The binder covers a patch of strands, loops and one helix face on a Bacillaceae bifunctional adenosylcobinamide kinase/adenosylcobinamide-phosphate guanylyltransferase. This surface mixes exposed hydrophobic side chains with acidic and polar ones. Nothing here is measured in a laboratory: structures and outcomes alike are computed predictions.

Target: MERAMMTFICGGVRSGKSKFGEELAEKEVDRDGRLIYIATSKITDEEMKSRVDEHQARREESARSWETIEKAKNLHECVPLVTKKDTVFLDCVTTWLSNELFYSESSVQDALPVDDVGERMMNVTIDLKKKSRHLILISNDIFQEPVPDDPFVYQYMAVLGRLHQQLIRLAGKAYMVEHDIPLLMKGRNKQ

Starting design: MSEEEEYEEFFEEMLERYKESAKEYFKKRGVKNYEEKAEELKDKLKEKYKESRPLLYFLFNTLN

The predicted pose of the binder on its target:
Amino acid sequence: MERAMMTFICGGVRSGKSKFGEELAEKEVDRDGRLIYIATSKITDEEMKSRVDEHQARREESARSWETIEKAKNLHECVPLVTKKDTVFLDCVTTWLSNELFYSESSVQDALPVDDVGERMMNVTIDLKKKSRHLILISNDIFQEPVPDDPFVYQYMAVLGRLHQQLIRLAGKAYMVEHDIPLLMKGRNKQ
Amino acid sequence: MSEEEEYEEFFEEMLERYKESAKEYFKKRGVKNYEEKAEELKDKLKEKYKESRPLLYFLFNTLN
């Protein structure tokens, strides 16, 4: 009961949120578990591959390597791949939502309502949380600027905002990270 | 107490906690003027969130 089963981390561009999340995952991973990186973007995958090399250079008895799952969409397929001893790191929710809304696959149901996409993402998140030891989600705080008068941007921003609310409510811990300084904003710490 | 007053108290408390975390961050890295540096970061954060932001407001409401 001392360890959060889900941590939500949010911050702006170049805030240090990904570095903080990776460090948290490495510190908290179970001795018998894996560090699983769910890569929703190819650019992120290449950066994680470089960090896997760095992890290998730190080879120690307690050192663990990262396993990368490249999955832009249909992340429910990742759920059977994780175990209760694994720490799952997903970077990031903003890219994941973009993929779910705008990346087309051969499906007659691509025109689902915006709320159905968000609900489906929350169901995957709940399942990943249940199936793992610790789920760590990274998202971007992109609500700082006026929203362009563009229906697709409005749709994206509305779903993302609602998702952030739901993720914060689901998470046991929530951090804001700015200028490389993480701040715990929601937590179950006593006293 | 009004919701606006409660949010402002939440915001000011958050800024002080952020400053303390920044002091520790700089201190660990050997920055000798870590208190001044932490104050500078707090001021930047205050300016960034001068107006309410959806994420910060959602956090406030979730904690209540």
């Amino acid at each position: 009961m001392e360890r959060a089963m889900m941590t939500f981390i949010c911050g702006g561009v170049r805030s240090g949120k990904s570095k903080f999340g990776e460090e948290l995952a490495e510190k908290e991973v179970d001795r018998d578990g894996r560090l699983i990186y769910i890569a929703t973007s190819k650019i992120t995958d290449e950066e994680m591959k470089s960090r896997v090399d760095e992890h290998q250079a730190r080879r120690e008895e307690s050192a663990r390597s990262w396993e990368t799952i490249e999955k832009a969409k249909n992340l429910h397929e990742c759920v059977p791949l994780v175990t209760k001893k694994d720490t799952v790191f997903l970077d990031c929710v903003t890219t994941w939502l973009s993929n779910e809304l705008f990346y087309s696959e051969s499906s007659v149901q691509d025109a689902l309502p915006v709320d159905d996409v968000g609900e489906r993402m929350m169901n995957v998140t709940i399942d990943l949380k249940k199936k793992s030891r610790h789920l760590i989600l990274i998202s971007n705080d992109i609500f700082q600027e006026p929203v362009p008068d563009d229906p697709f941007v409005y749709q994206y921003m509305a779903v993302l905002g609602r998702l952030h609310q739901q993720l914060i409510r689901l998470a046991g811990k929530a951090y804001m990270v700015e200028h490389d300084i993480p701040l715990l904003m929601k937590g179950r710490n006593k006293q | 107490m009004s919701e606006e007053e409660e949010y402002e108290e939440f915001f000011e408390e958050m800024l002080e906690r952020y400053k303390e975390s920044a002091k520790e961050y700089f201190k660990k890295r050997g920055v000798k003027n870590y208190e001044e540096k932490a104050e500078e970061l707090k001021d930047k954060l205050k300016e960034k969130y001068k107006e309410s932001r959806p994420l910060l407001y959602f956090l406030f409401n979730t904690l209540n």

The design is a three-helix minibinder of 64 residues, so higher numbers always belong to the target. Each round makes swaps in the parent, the best design so far, and is compared with it.

## Round 1

R17M and A22I alter the first helix, where R17 lies against target L183 and hydrogen-bonds to the L184 backbone, and A22 meets I181. The variant ranks far lower, with no reliable pose. Methionine cannot make arginine's side-chain hydrogen bond, and isoleucine may crowd I181.

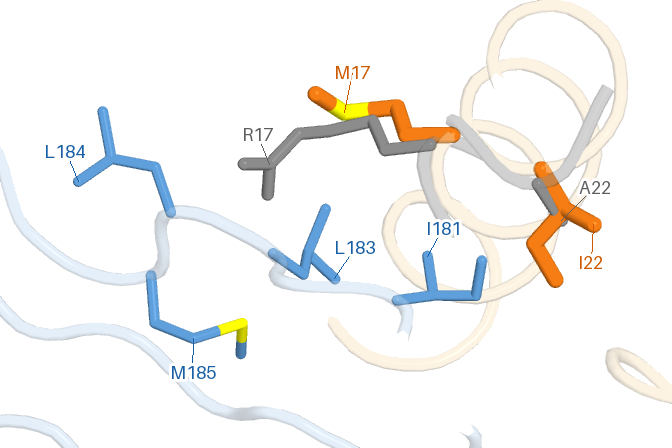
R17M and A22I on the parent's pose near I181, L183 and L184, with old side chains gray, new ones orange and target residues blue. Each close-up shows one of several predicted models, with close polar atoms joined by dashes; the description keeps to bonds found in a majority of the models.

## Round 2

A22D, L45A and L56H touch all three helices. A22 rests on target I181, L45 on M176 and E178, and L56 grazes M176 and M185. The result scores far below the parent and cannot be placed with confidence. Polar groups beside hydrophobic target residues are a plausible cost.

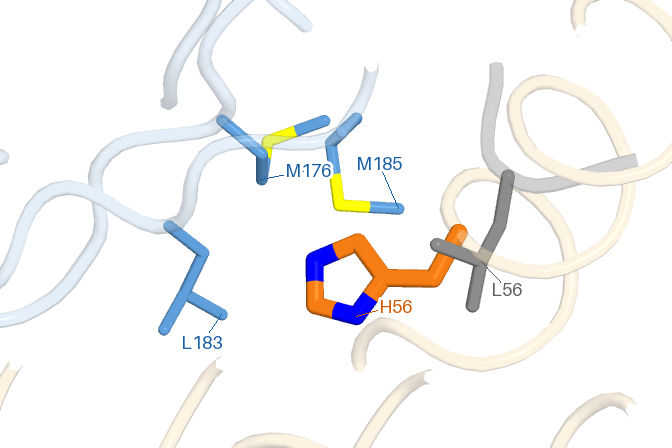
L56H near target M176, L183 and M185.

## Round 3

F10Y, A22V and L41I change residues that contact target M185, I181, and both H179 and I181, respectively. Together they are expected to reduce affinity sharply, and the pose becomes uncertain. Valine's extra bulk at 22 may matter, though no swap is isolated.

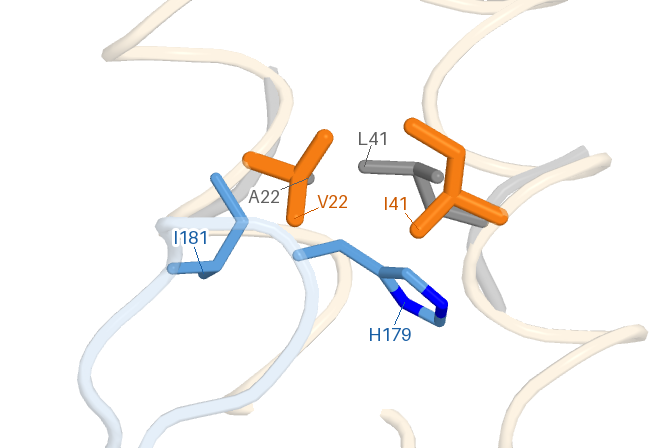
L41I and A22V on the parent's pose, beside target H179 and I181.

## Round 4

The swaps are Y18N, L56F and F58M. Y18 hydrogen-bonds to target H179 and the E178 backbone while covering I181; L56 brushes M176 and M185; F58 lies on Q165 and I168. The design ranks much lower, without a dependable pose. Asparagine is probably too short to replace tyrosine's bonds and packing.

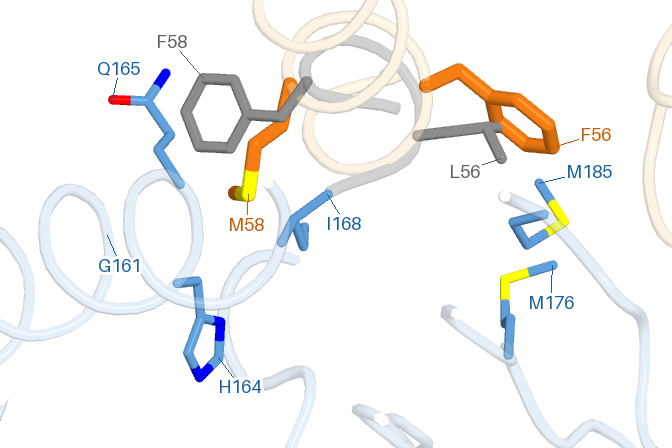
F58M and L56F near target Q165, I168, M176 and M185.

## Round 5

F10L replaces a ring resting on target M185, and R17E reverses the charge of the residue contacting L183 and L184. The pair scores well below the parent. In a shifted pose, E17 forms a salt bridge with target R188, but L10 has no stable contact and binder L55 leaves target C10 and D141. The new charge pair apparently fails to repay these losses.

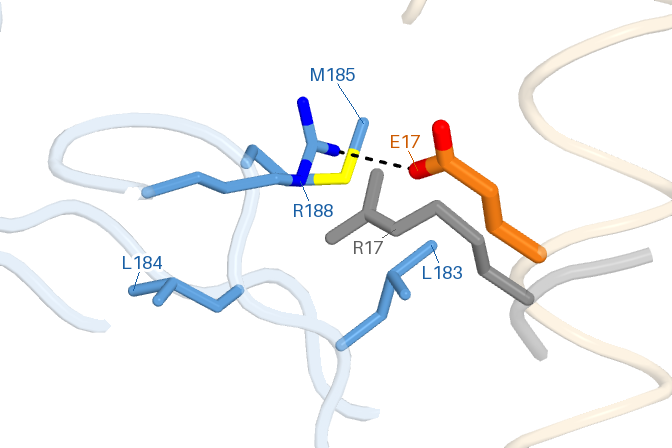
R17E near target L183, L184 and R188.

## Round 6

A22L enlarges the residue facing target I181, while K48H replaces a lysine that touches Q144 and forms a salt bridge with E178. A large reduction in affinity is expected, and no clear pose emerges. Leucine may not fit, and the shorter, mostly neutral histidine is a poor partner for glutamate.

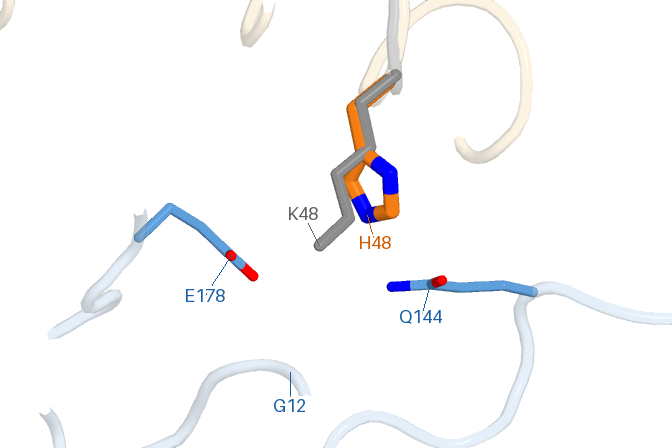
K48H on the parent's pose, with target G12, Q144 and E178.

## Round 7

L55I, L56I and L63Y alter the third helix and tail. L55 contacts target C10 and D141, L56 skims M176 and M185, and L63 touches K186. The variant ranks higher and becomes the parent, with all three swaps.

The pose shifts so that both isoleucines meet target F143, while Y63 has no lasting contact. Binder Y49 now also leans on F143, and S52 hydrogen-bonds to its backbone, although P54 leaves it. Fuller burial of this aromatic ring probably explains the gain, which cannot be assigned to one swap.

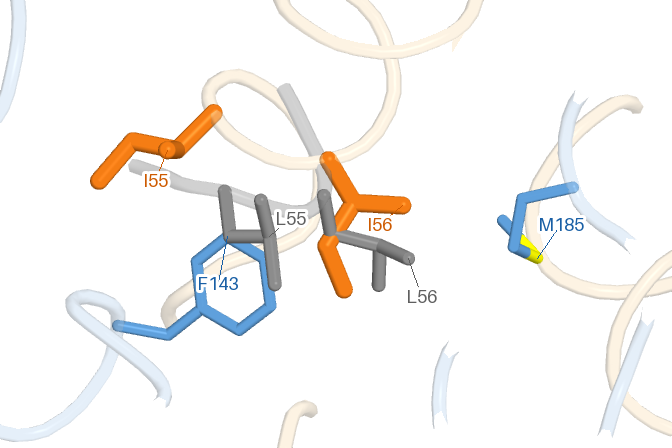
L55I and L56I near target F143 and M185, with the old binder laid onto the new pose.

## Round 8

Next come R17Y, Y18L and L59T. R17 contacts target L183 and the L184 backbone, Y18 the E178 backbone, I181 and L183, and L59 sits against F143, Q165 and I168. This combination scores far below the parent. The binder shifts, bringing Y17 onto M185 and L18 onto M176 and M185, while binder F10 and M14 lose their contacts and T59 makes no steady one. Both the rearranged first helix and the smaller, polar threonine may contribute.

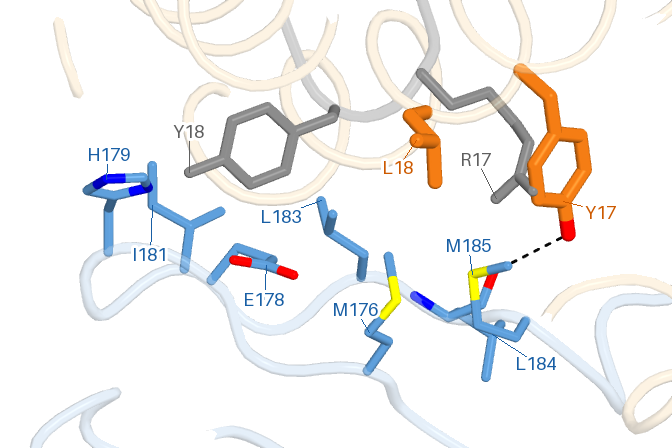
Y18L and R17Y near target M176, E178, I181, L183, L184 and M185.

## Round 9

A22W and I56F put aromatic rings where alanine meets target I181 and isoleucine meets F143. They are expected to reduce affinity greatly, and no trustworthy pose results. Either ring could overfill a close contact.

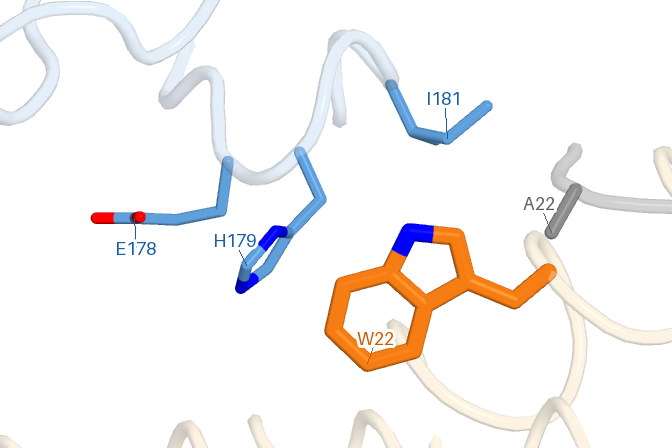
A22W beside target E178, H179 and I181.

## Round 10

S21L, K44H and S52Y replace a serine grazing target I181 and P182, a lysine against H179, and the loop serine bonded to the F143 backbone. The variant ranks far lower, its placement unresolved. Larger side chains at 21 or 52 may obstruct the approach.

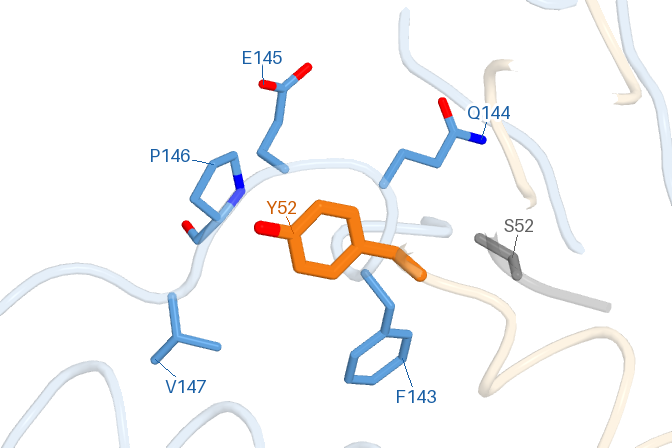
S52Y beside the target stretch from F143 to V147.

## Round 11

S21A and L45V trim two side chains: S21 lightly touches target I181 and P182, and L45 lies on E178. The pair is expected to enhance affinity, and both swaps pass into the new parent. A21 remains a glancing contact, and V45 only brushes E178 and H179. No contact is gained to explain the result, though alanine's helix preference and reduced crowding might help.

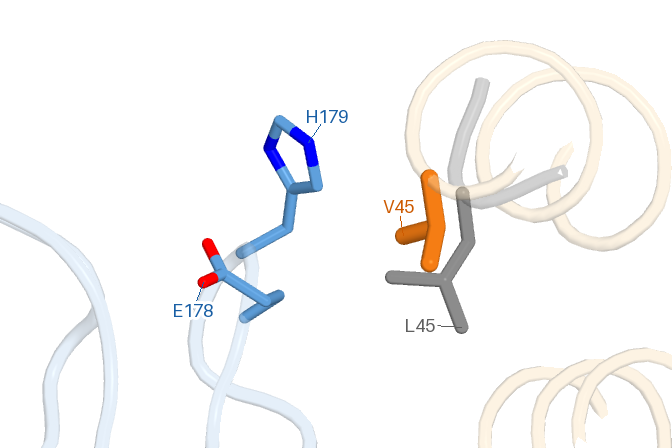
L45V near target E178 and H179.

## Round 12

K48F and S52V replace the salt-bridge partner of target E178 and the serine bonded to the F143 backbone. The design scores much below the parent. F48 settles against target G12 and E178, V52 meets F143 and Q144, and binder I55 loses F143. Hydrophobic groups seem ill suited to this polar edge, and valine may disturb the packing around F143.

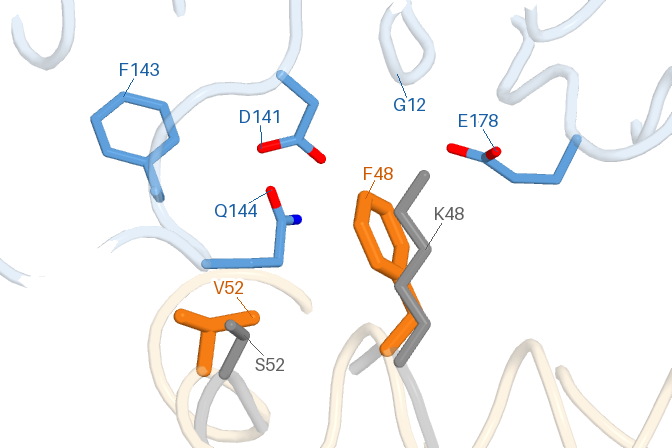
K48F and S52V near target G12, F143, Q144 and E178.

## Round 13

A21P, R53M and F58K change residues with little direct contact: A21 grazes target I181 and P182, while R53 and, in this parent, F58 have no steady partner. The variant ranks far lower. P21 just reaches I181, K58 brushes Q165, and M53 stays clear. These contacts explain little, but proline may destabilize the first helix.

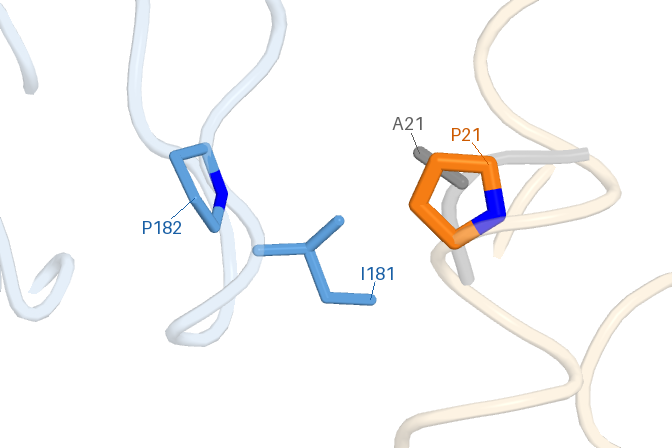
A21P beside target I181 and P182.

## Round 14

L41F, V45A and K48E all fall in the second helix, where L41 rests on target H179, V45 skims E178 and H179, and K48 pairs with E178. Affinity is expected to drop steeply, and the pose is uncertain. Repulsion between binder E48 and target E178 is a likely contributor.

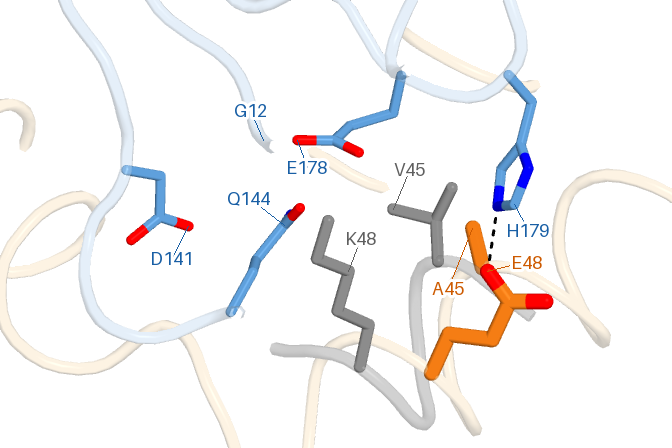
K48E and V45A near target D141, Q144, E178 and H179.

## Round 15

Y7Q changes a residue with no consistent target contact, and S52A removes the hydroxyl bonded to the F143 backbone. The variant scores about level with the parent, which is retained. Q7 stays clear, and A52 still touches F143 without the hydrogen bond. Given the tyrosine and valine variants, small size at 52 may matter more than that bond.

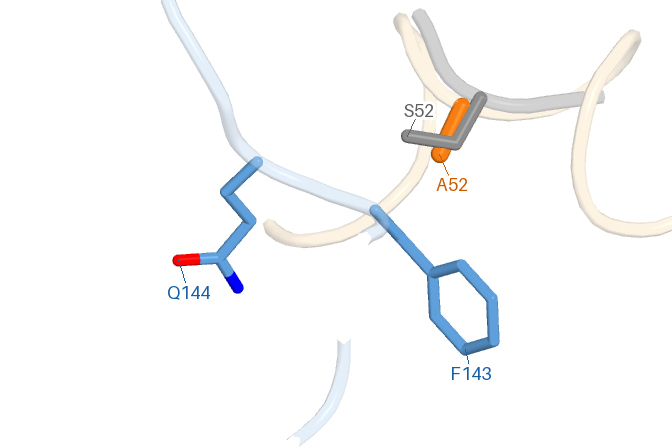
S52A beside target F143 and Q144.

## Round 16

The swaps are V45A, Y49F and F60L. V45 brushes target E178 and H179; Y49 hydrogen-bonds to D141 and E178 and contacts F143 and M176; F60 covers I168, M176 and M185. Little change in affinity is expected, and the parent stays.

The pose shifts, A45 remains marginal, F49 keeps only M176 and E178, L60 disengages, and the K48 salt bridge is lost. New contacts from binder M14, L41 and K48 to target L183, I181 and Q144 may compensate. The tolerance of V45A here points to L41F or K48E as the problem in round 14.

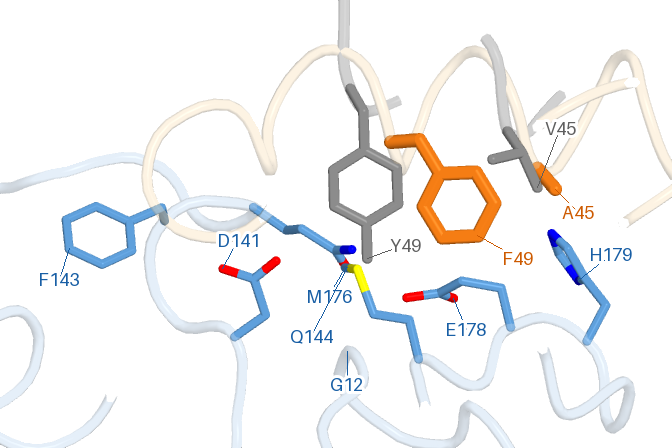
Y49F and V45A near target D141, F143, M176, E178 and H179.

## Final design

The best design, from round 11, carries S21A, L45V, L55I, L56I and L63Y. It ranks far higher than the start and has a confidently predicted interface.

Final sequence: MSEEEEYEEFFEEMLERYKEAAKEYFKKRGVKNYEEKAEELKDKVKEKYKESRPIIYFLFNTYN

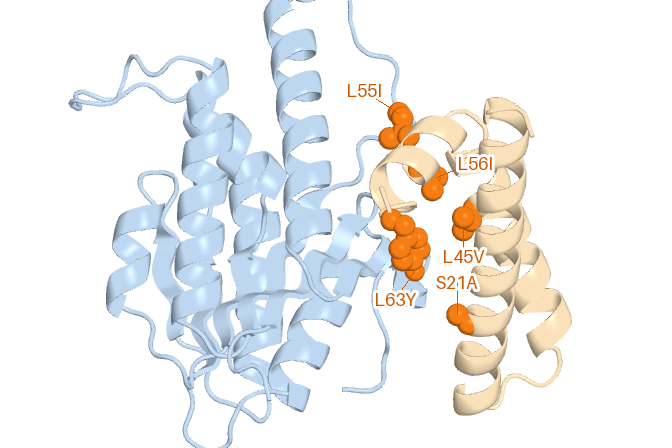
The final complex, with the target pale blue, the binder pale orange and side chains that differ from the start as orange spheres.

The predictions favor hydrophobic cover for target F143, supplied by binder I55, I56 and L59 together with Y49, and for M185, supplied by F10, M14 and F60. Along the target stretch from E178 to L184, they favor R17 and Y18, which combine packing with hydrogen bonds to backbone, with Y25 and L41 covering I181 and H179. Lysine suits position 48 opposite E178, although its salt bridge and the hydrogen bonds of Y49 and S52 appear individually dispensable.

Small side chains are preferred at binder positions 21, 22, 45 and 52. Every variant replacing A22 ranks far lower, suggesting little room beside target I181. The predictions also disfavor proline within the first helix, an acid facing E178 and aromatic residues at 56. Because every round combines swaps, these preferences remain inferences.